Antibody substitutions against the monooxygenase YcnE

The target is the monooxygenase YcnE from an unclassified member of the Methanosarcinaceae.

Target sequence: MFIVLAQFKIKPGTKDEFIRLAGPLVMGSRAEVGCLSYELFESTERENVLIIVEKWIDRAVFENHVATAHFEIFGKTAGPLLIEERDVRMYPAYEECQ

Starting antibody Fv, with heavy (HC) and light (LC) chains each numbered sequentially: VH: DVQLVESGGGLVQPGGSRKLSCSASGFDIKKYQMHWVRQAPEKGLEWVAYIEGYSSKAYYADTVKGRFTISRDDPKNTLFLQMTSLRSEDTAMYYCVRIGYVDPYQYFMFWGQGTTLTVSS VL: DIVMTQATSSVPVTPGESVSISCRSSKSFHYSDGNSLVYWFLQRPGQSPQLLIYRASNRASGVPDRFSGSGSGTAFTLTISRLEAEDVGVYYCMQMLQEPLTFGAGTKLELK

Modelled complex:
Amino acid sequence: MFIVLAQFKIKPGTKDEFIRLAGPLVMGSRAEVGCLSYELFESTERENVLIIVEKWIDRAVFENHVATAHFEIFGKTAGPLLIEERDVRMYPAYEECQ
Amino acid sequence: DVQLVESGGGLVQPGGSRKLSCSASGFDIKKYQMHWVRQAPEKGLEWVAYIEGYSSKAYYADTVKGRFTISRDDPKNTLFLQMTSLRSEDTAMYYCVRIGYVDPYQYFMFWGQGTTLTVSS
Amino acid sequence: DIVMTQATSSVPVTPGESVSISCRSSKSFHYSDGNSLVYWFLQRPGQSPQLLIYRASNRASGVPDRFSGSGSGTAFTLTISRLEAEDVGVYYCMQMLQEPLTFGAGTKLELK
Repeated sequence: MFIVLAQFKIKPGTKDEFIRLAGPLVMGSRAEVGCLSYELFESTERENVLIIVEKWIDRAVFENHVATAHFEIFGKTAGPLLIEERDVRMYPAYEECQ
Repeated sequence: DVQLVESGGGLVQPGGSRKLSCSASGFDIKKYQMHWVRQAPEKGLEWVAYIEGYSSKAYYADTVKGRFTISRDDPKNTLFLQMTSLRSEDTAMYYCVRIGYVDPYQYFMFWGQGTTLTVSS
Repeated sequence: DIVMTQATSSVPVTPGESVSISCRSSKSFHYSDGNSLVYWFLQRPGQSPQLLIYRASNRASGVPDRFSGSGSGTAFTLTISRLEAEDVGVYYCMQMLQEPLTFGAGTKLELK
């Protein structure tokens, strides 16, 4: 499993627009082969901070994801709303059974 | 409402060519991952190809790679499957399939009615 | 390629009973959050396939709650509680973990 945490710090007053622009990204990503989950969250404590929590079967599938049109379009359209470059953390991982 | 209507099937000789069409209504075909799935007579389902939304990036089953090409015409809202070097094993009902979420909470997979291709002498 | 195996090709059924259909994958889907990329379809006689279950355990929109999916790892099950006569047809499992996408051979439910 390959986990990606993509954090966004956005300009005040732009949250509704950011979420609207993320809609096609989230729905397109969830339809990709090997996408285990793809969810957008907002911070309850840090205003104008959002995170996408992504789970992919492996790194190769994630590399296909970053080559998609919905990924590229979101980067171009949402970029102006960011106060800094997005923070992307990637982790090879496995899920422990309980 | 979402509707997918396949056409272009019929009888073709081995080694021949055929282009299948899928007309979409109720949604914008360019936004969604689109698939072709086939079913041989009295057989199960076999995935054939899919094309990504907003791009021309496509993927094929090994059984059709190099012979079939999936494409779409976004202004006409139509998906295509160009088939060449047809074999008797390609005889099947061909379905057009849209995959994806309608909204964050509803996953749909829409199937057309199918069009029958018969590859026979 | 991932092989999806439905070992049972046909199951005779009676309306009102509960029925389980099995599907086994050649590759493990070890995800405890129910995000195994396994899908279930019903094809009624003379009709196109209809999605019943996505990601192993989630009912598609408009699918009755008598249909449920379960499983993880390599073993997946579709369960129909209180089967109705309209539930007869062929049930397919499919994986979307990796290309090529692959289906099971199908399990036919038919009235006794």

Every structure here, and every gain, loss or lack of change in binding, is a computational estimate rather than a measurement.

We begin with the starting antibody as the reference, our best design so far. The first mutant has isoleucine in place of HC Gly100, which grazes target Ala31, and aspartate in place of HC Pro104, whose backbone hydrogen-bonds to target Arg30. The result is a predicted loss. The complex cannot be modelled reliably, but added bulk or the removal of proline's constraint may disturb CDR-H3.

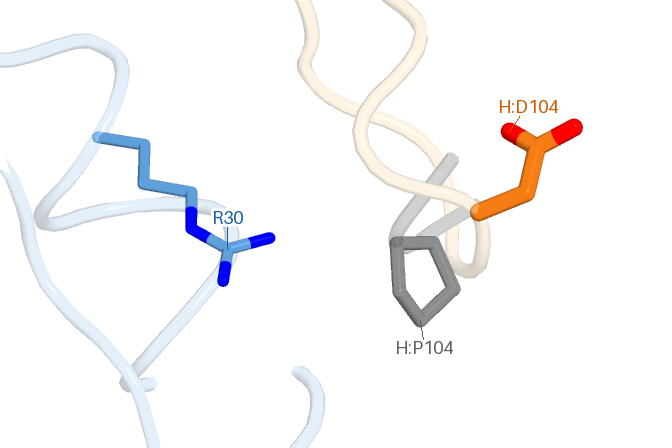
Aspartate in place of HC Pro104 near target Arg30, with the old side chain gray, the new one orange and the target blue. Each close-up shows one of several predicted models, with close polar atoms joined by dashes; some don't hold up in repeat predictions, and the text doesn't count them.

Next come phenylalanine in place of HC Tyr50, arginine in place of HC Gly53 and alanine in place of HC Val102. The tyrosine rests on target Val33, while the other two brush target Ala69 and Met27, respectively. Together they give a predicted loss. The binding position becomes uncertain, perhaps because a long arginine needs more room than glycine leaves.

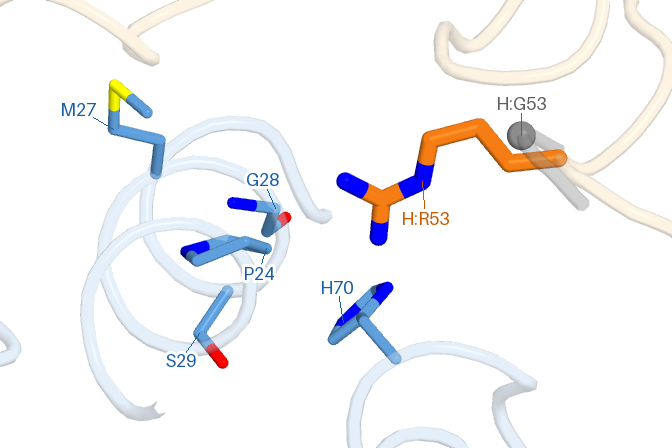
Arginine in place of HC Gly53, overlaid on the reference pose, with target Pro24, Met27, Gly28, Ser29 and His70.

Now take aspartate in place of HC Tyr101, leucine in place of HC Asp103 and lysine in place of LC Leu97. The original residues lie against target Arg30, skim target Met27 and pack against target Ile57, respectively. A loss is predicted here. We have no dependable structure, though trading two packing side chains for charged ones could be costly.

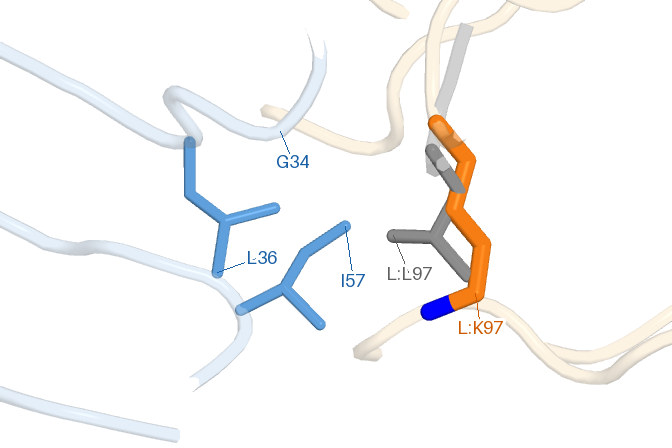
Lysine in place of LC Leu97, with target Gly34, Leu36 and Ile57.

The following mutant has only lysine in place of LC Met96, which forms a backbone-to-backbone hydrogen bond with target Gly34. This substitution brings a predicted loss, with no well-defined complex. Lysine has the same backbone groups, so the likely problem is a charged side chain where methionine fits better.

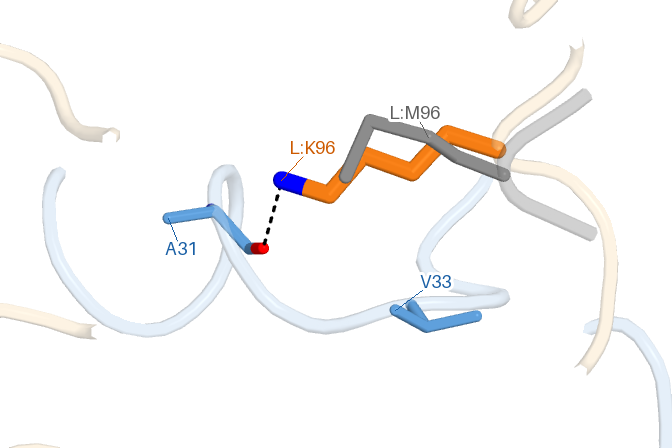
Lysine in place of LC Met96, with target Ala31 and Val33.

We return to phenylalanine in place of HC Tyr50, over target Val33, now with proline in place of LC Asp33 and threonine in place of LC Leu37. The aspartate forms a salt bridge with target Lys55 but sits near the like-charged target Glu95, and the leucine covers target Gly34 and Leu36. The calculation predicts a loss and leaves the contacts unresolved. Proline may distort CDR-L1, and threonine offers less nonpolar surface.

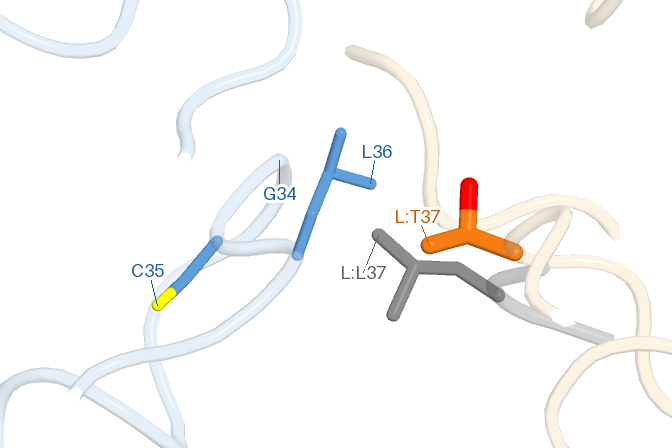
Threonine in place of LC Leu37, with target Gly34, Cys35 and Leu36.

Consider tryptophan in place of HC Tyr54, arginine in place of HC Tyr101 and phenylalanine in place of HC Pro104. Tyr54 lightly touches target Ala69 and Ile73, and the other two engage target Arg30. This combination is a predicted loss. No convincing pose emerges; larger rings might crowd the site, and the new arginine might repel target Arg30.

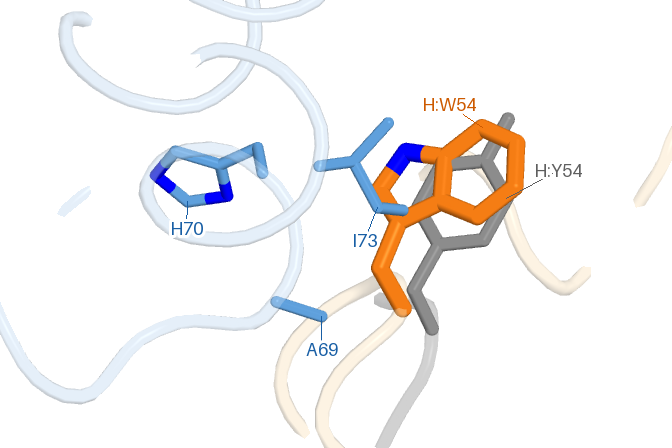
Tryptophan in place of HC Tyr54, overlaid on the reference pose, with target Ala69, His70 and Ile73.

Another mutant carries aspartate in place of HC Val102, phenylalanine in place of HC Tyr107 and glutamate in place of LC Asp33. The valine grazes target Met27, the tyrosine has no lasting target contact, and the aspartate lies near target Lys55 and Glu95. We get a predicted gain, and all three substitutions enter the reference. HC Asp102 still grazes target Met27, while HC Phe107 and LC Glu33 make no persistent contact. The salt bridge disappears, as does a hydrogen bond from LC Asn35 to the backbone of target Leu36. Relief of repulsion from target Glu95 may help, but the contacts do not clearly explain the gain.

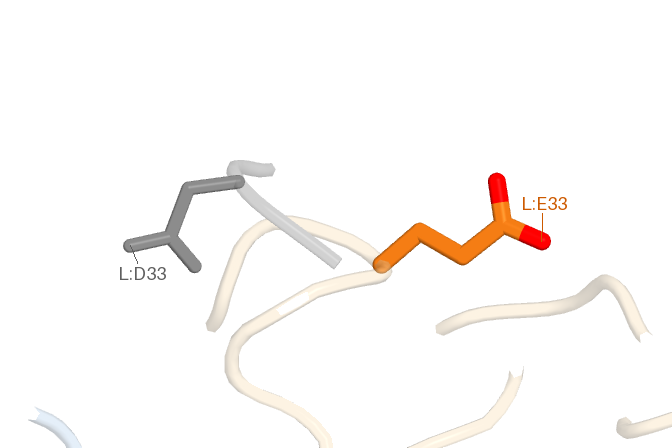
Glutamate in place of LC Asp33, with the old binder overlaid on the new pose and no target residue near enough to draw.

On that background we try asparagine in place of HC Tyr50, leucine in place of HC Tyr101 and aspartate in place of LC Asn35. Tyr50 contacts target Val33, Tyr101 now spans target Met27, Arg30 and Ala31, and Asn35 leans on target Leu36. The predicted loss is large, and the antibody cannot be placed with confidence. Removing two aromatic surfaces while putting a charge beside a leucine plausibly weakens the packing.

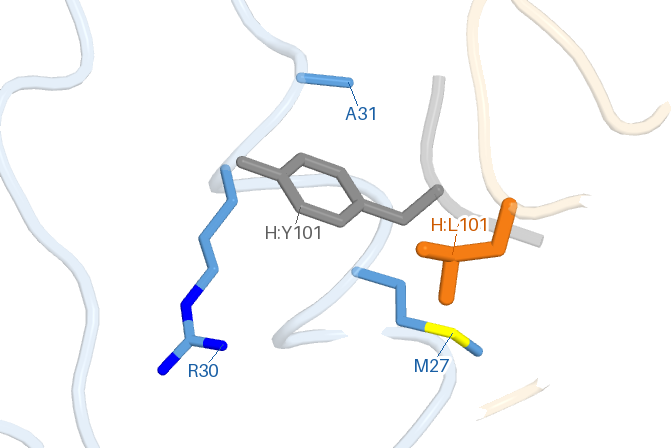
Leucine in place of HC Tyr101, overlaid on the reference pose, with target Met27, Arg30 and Ala31.

Then we have histidine in place of HC Tyr54 and serine in place of HC Gly100, which just reach target Ala69 and Ala31, respectively. The pair yields a predicted loss. Histidine actually packs against target Ala69 and Ile73, while serine has no stable contact. Closer packing alone is evidently not enough, and the cause remains unclear.

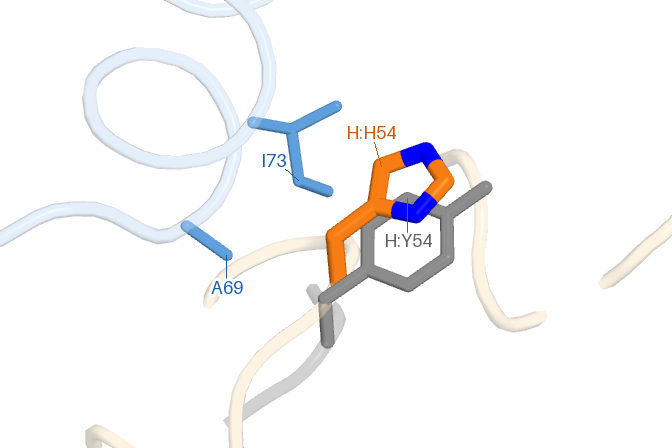
Histidine in place of HC Tyr54, with target Ala69 and Ile73.

The next mutant puts phenylalanine in place of both HC Tyr101 and HC Tyr105, and tryptophan in place of LC Lys27. Tyr101 covers target Met27, Arg30 and Ala31, Tyr105 rests on target Val26, and the lysine brushes target Ile57. A large predicted loss follows, without a trustworthy pose. The tyrosine hydroxyls may matter, or the tryptophan may fit poorly; we cannot separate these possibilities.

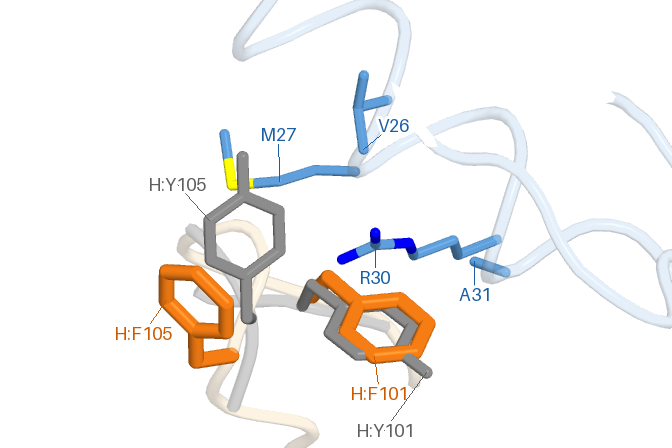
Phenylalanine in place of HC Tyr101 and HC Tyr105, overlaid on the reference pose, with target Val26, Met27, Arg30 and Ala31.

Now look at proline in place of HC Gly53, which skims target Ala69, and leucine in place of LC Glu99, which lies against target Val33. The outcome is a predicted gain, so this becomes the reference. Both new residues keep the same partners. Leucine is a more natural neighbor for valine than a charged glutamate, and proline may steady CDR-H2, although neither is tested alone.

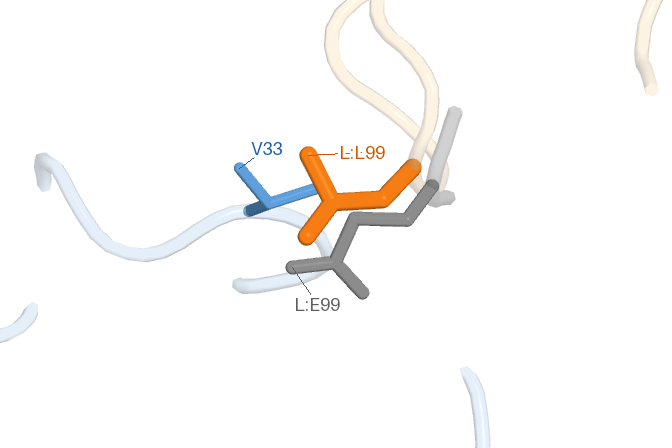
Leucine in place of LC Glu99, with target Val33.

We move to leucine in place of HC Asp102, glycine in place of HC Asp103 and methionine in place of LC Phe29. Both aspartates graze target Met27, and the phenylalanine grazes target Leu36. This mutant shows a large predicted loss. The new HC residues stay in light contact with target Met27, the glycine also reaching target Arg30, while the methionine has no consistent partner. LC Asn35 stops packing against target Leu36, but LC Tyr31 picks up target Met1 and LC Arg55 hydrogen-bonds to the backbone of target Cys35. These mixed changes hardly explain the size of the loss; altered loop shapes might.

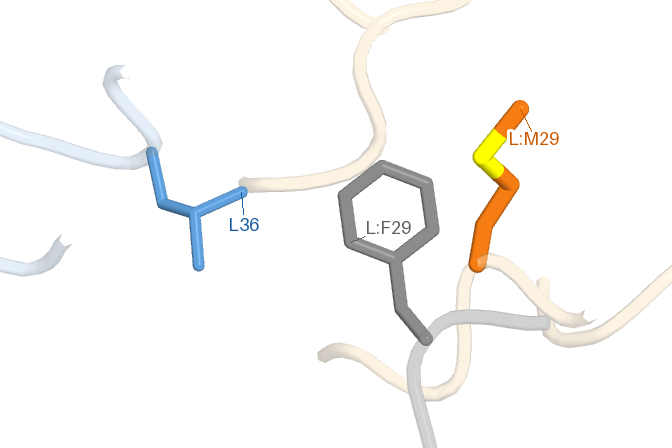
Methionine in place of LC Phe29, with target Leu36.

Here is a single substitution, glycine in place of HC Ser55, a residue with no sustained target contact. It produces a large predicted gain and is carried into the reference. The glycine itself only brushes target Ala69. However, HC Glu52 now packs against that alanine and hydrogen-bonds to its backbone, while HC Tyr54 shifts from it to target Pro24. Glycine probably permits a CDR-H2 turn that positions its neighbors better.

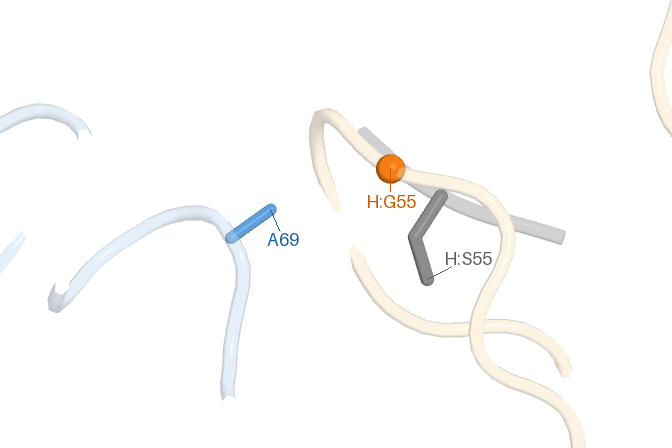
Glycine in place of HC Ser55, with target Ala69.

To this we add aspartate in place of HC Gln33, phenylalanine in place of HC Tyr54 and threonine in place of HC Lys57. The glutamine hydrogen-bonds to the backbone of target Ala31, the tyrosine packs against target Pro24 and Ile73, and the lysine skims target Asn64 and Ala67. The prediction is a large loss, with the pose left in doubt. One possible reason is that aspartate is shorter than glutamine and cannot donate a side-chain hydrogen bond.

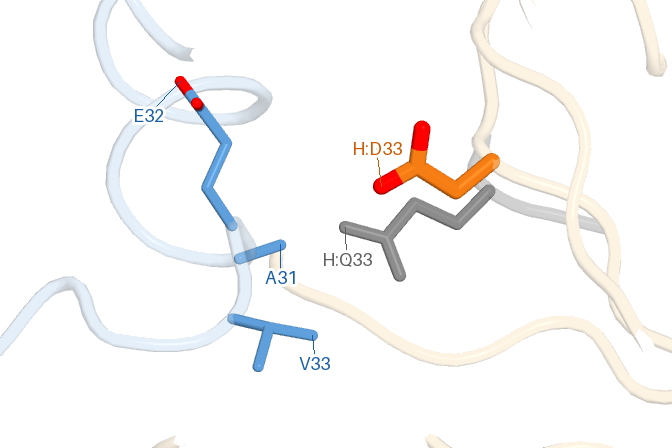
Aspartate in place of HC Gln33, overlaid on the reference pose, with target Ala31, Glu32 and Val33.

Take also glutamine in place of HC Glu52, serine in place of HC Gly55 and valine in place of LC Leu99. The glutamate hydrogen-bonds to target Ala69, the glycine grazes it, and the leucine covers target Val33. These amount to a large predicted loss. Glutamine merely brushes target Thr68, serine makes no lasting contact, and valine only just reaches target Val33, which HC Tyr50 now packs against. HC Tyr54 moves from target Pro24 back to Ala69. Restoring serine seems to undo the CDR-H2 arrangement, though the other substitutions may contribute.

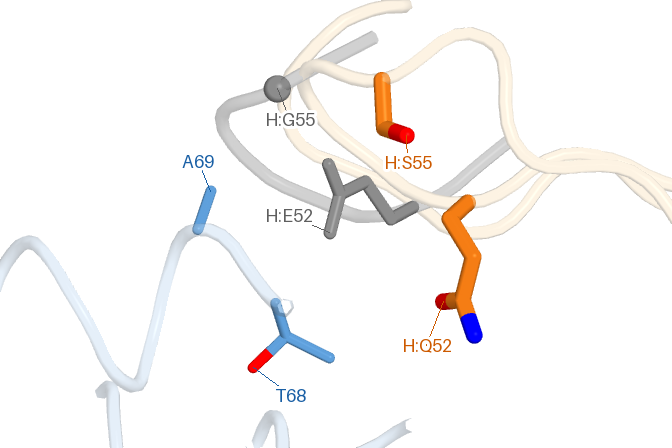
Glutamine in place of HC Glu52 and serine in place of HC Gly55, with target Thr68 and Ala69.

The best design therefore carries HC Pro53, Gly55, Asp102 and Phe107, with LC Glu33 and Leu99. It shows a large predicted gain over the start, and its interface is modelled with confidence.

Its sequence is: VH: DVQLVESGGGLVQPGGSRKLSCSASGFDIKKYQMHWVRQAPEKGLEWVAYIEPYGSKAYYADTVKGRFTISRDDPKNTLFLQMTSLRSEDTAMYYCVRIGYDDPYQFFMFWGQGTTLTVSS VL: DIVMTQATSSVPVTPGESVSISCRSSKSFHYSEGNSLVYWFLQRPGQSPQLLIYRASNRASGVPDRFSGSGSGTAFTLTISRLEAEDVGVYYCMQMLQLPLTFGAGTKLELK

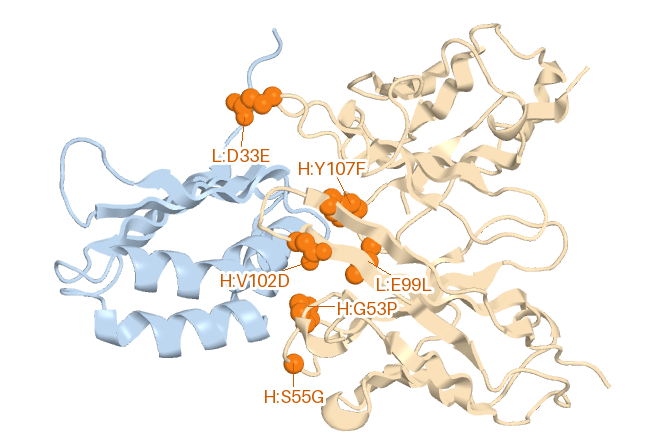
The final complex, with the target pale blue, the binder pale orange and side chains that differ from the start as orange spheres.

So what does this target want? On its helices, the predictions favor aromatic packing, with HC Tyr101 over target Met27, Arg30 and Ala31, and HC Tyr54 on target Pro24 and Ile73. They favor polar side chains that reach the target backbone: HC Gln33 to Ala31, HC Glu52 to Ala69 and LC Arg55 to Leu36. The clearest single lesson is glycine at HC 55, which appears to work through its neighbors.

Around the target's loop and adjoining strands, the favored design is largely nonpolar. LC Leu99 and Leu101 cover target Val33, LC Leu37 meets target Gly34, LC Leu97 meets target Ile57, and LC Tyr31 and Asn35 flank target Leu36. The backbones of LC Met96 and Leu97 bond to target Gly34, while LC Ser32 bonds to target Glu95 and LC His30 rests on target Cys97.

The predictions argue against lysine at LC 96 and serine at HC 55. More tentatively, since these were only tested in combinations, they discourage replacing HC Tyr54 or Tyr101, shortening the LC leucines, or adding charge against the target's nonpolar patches.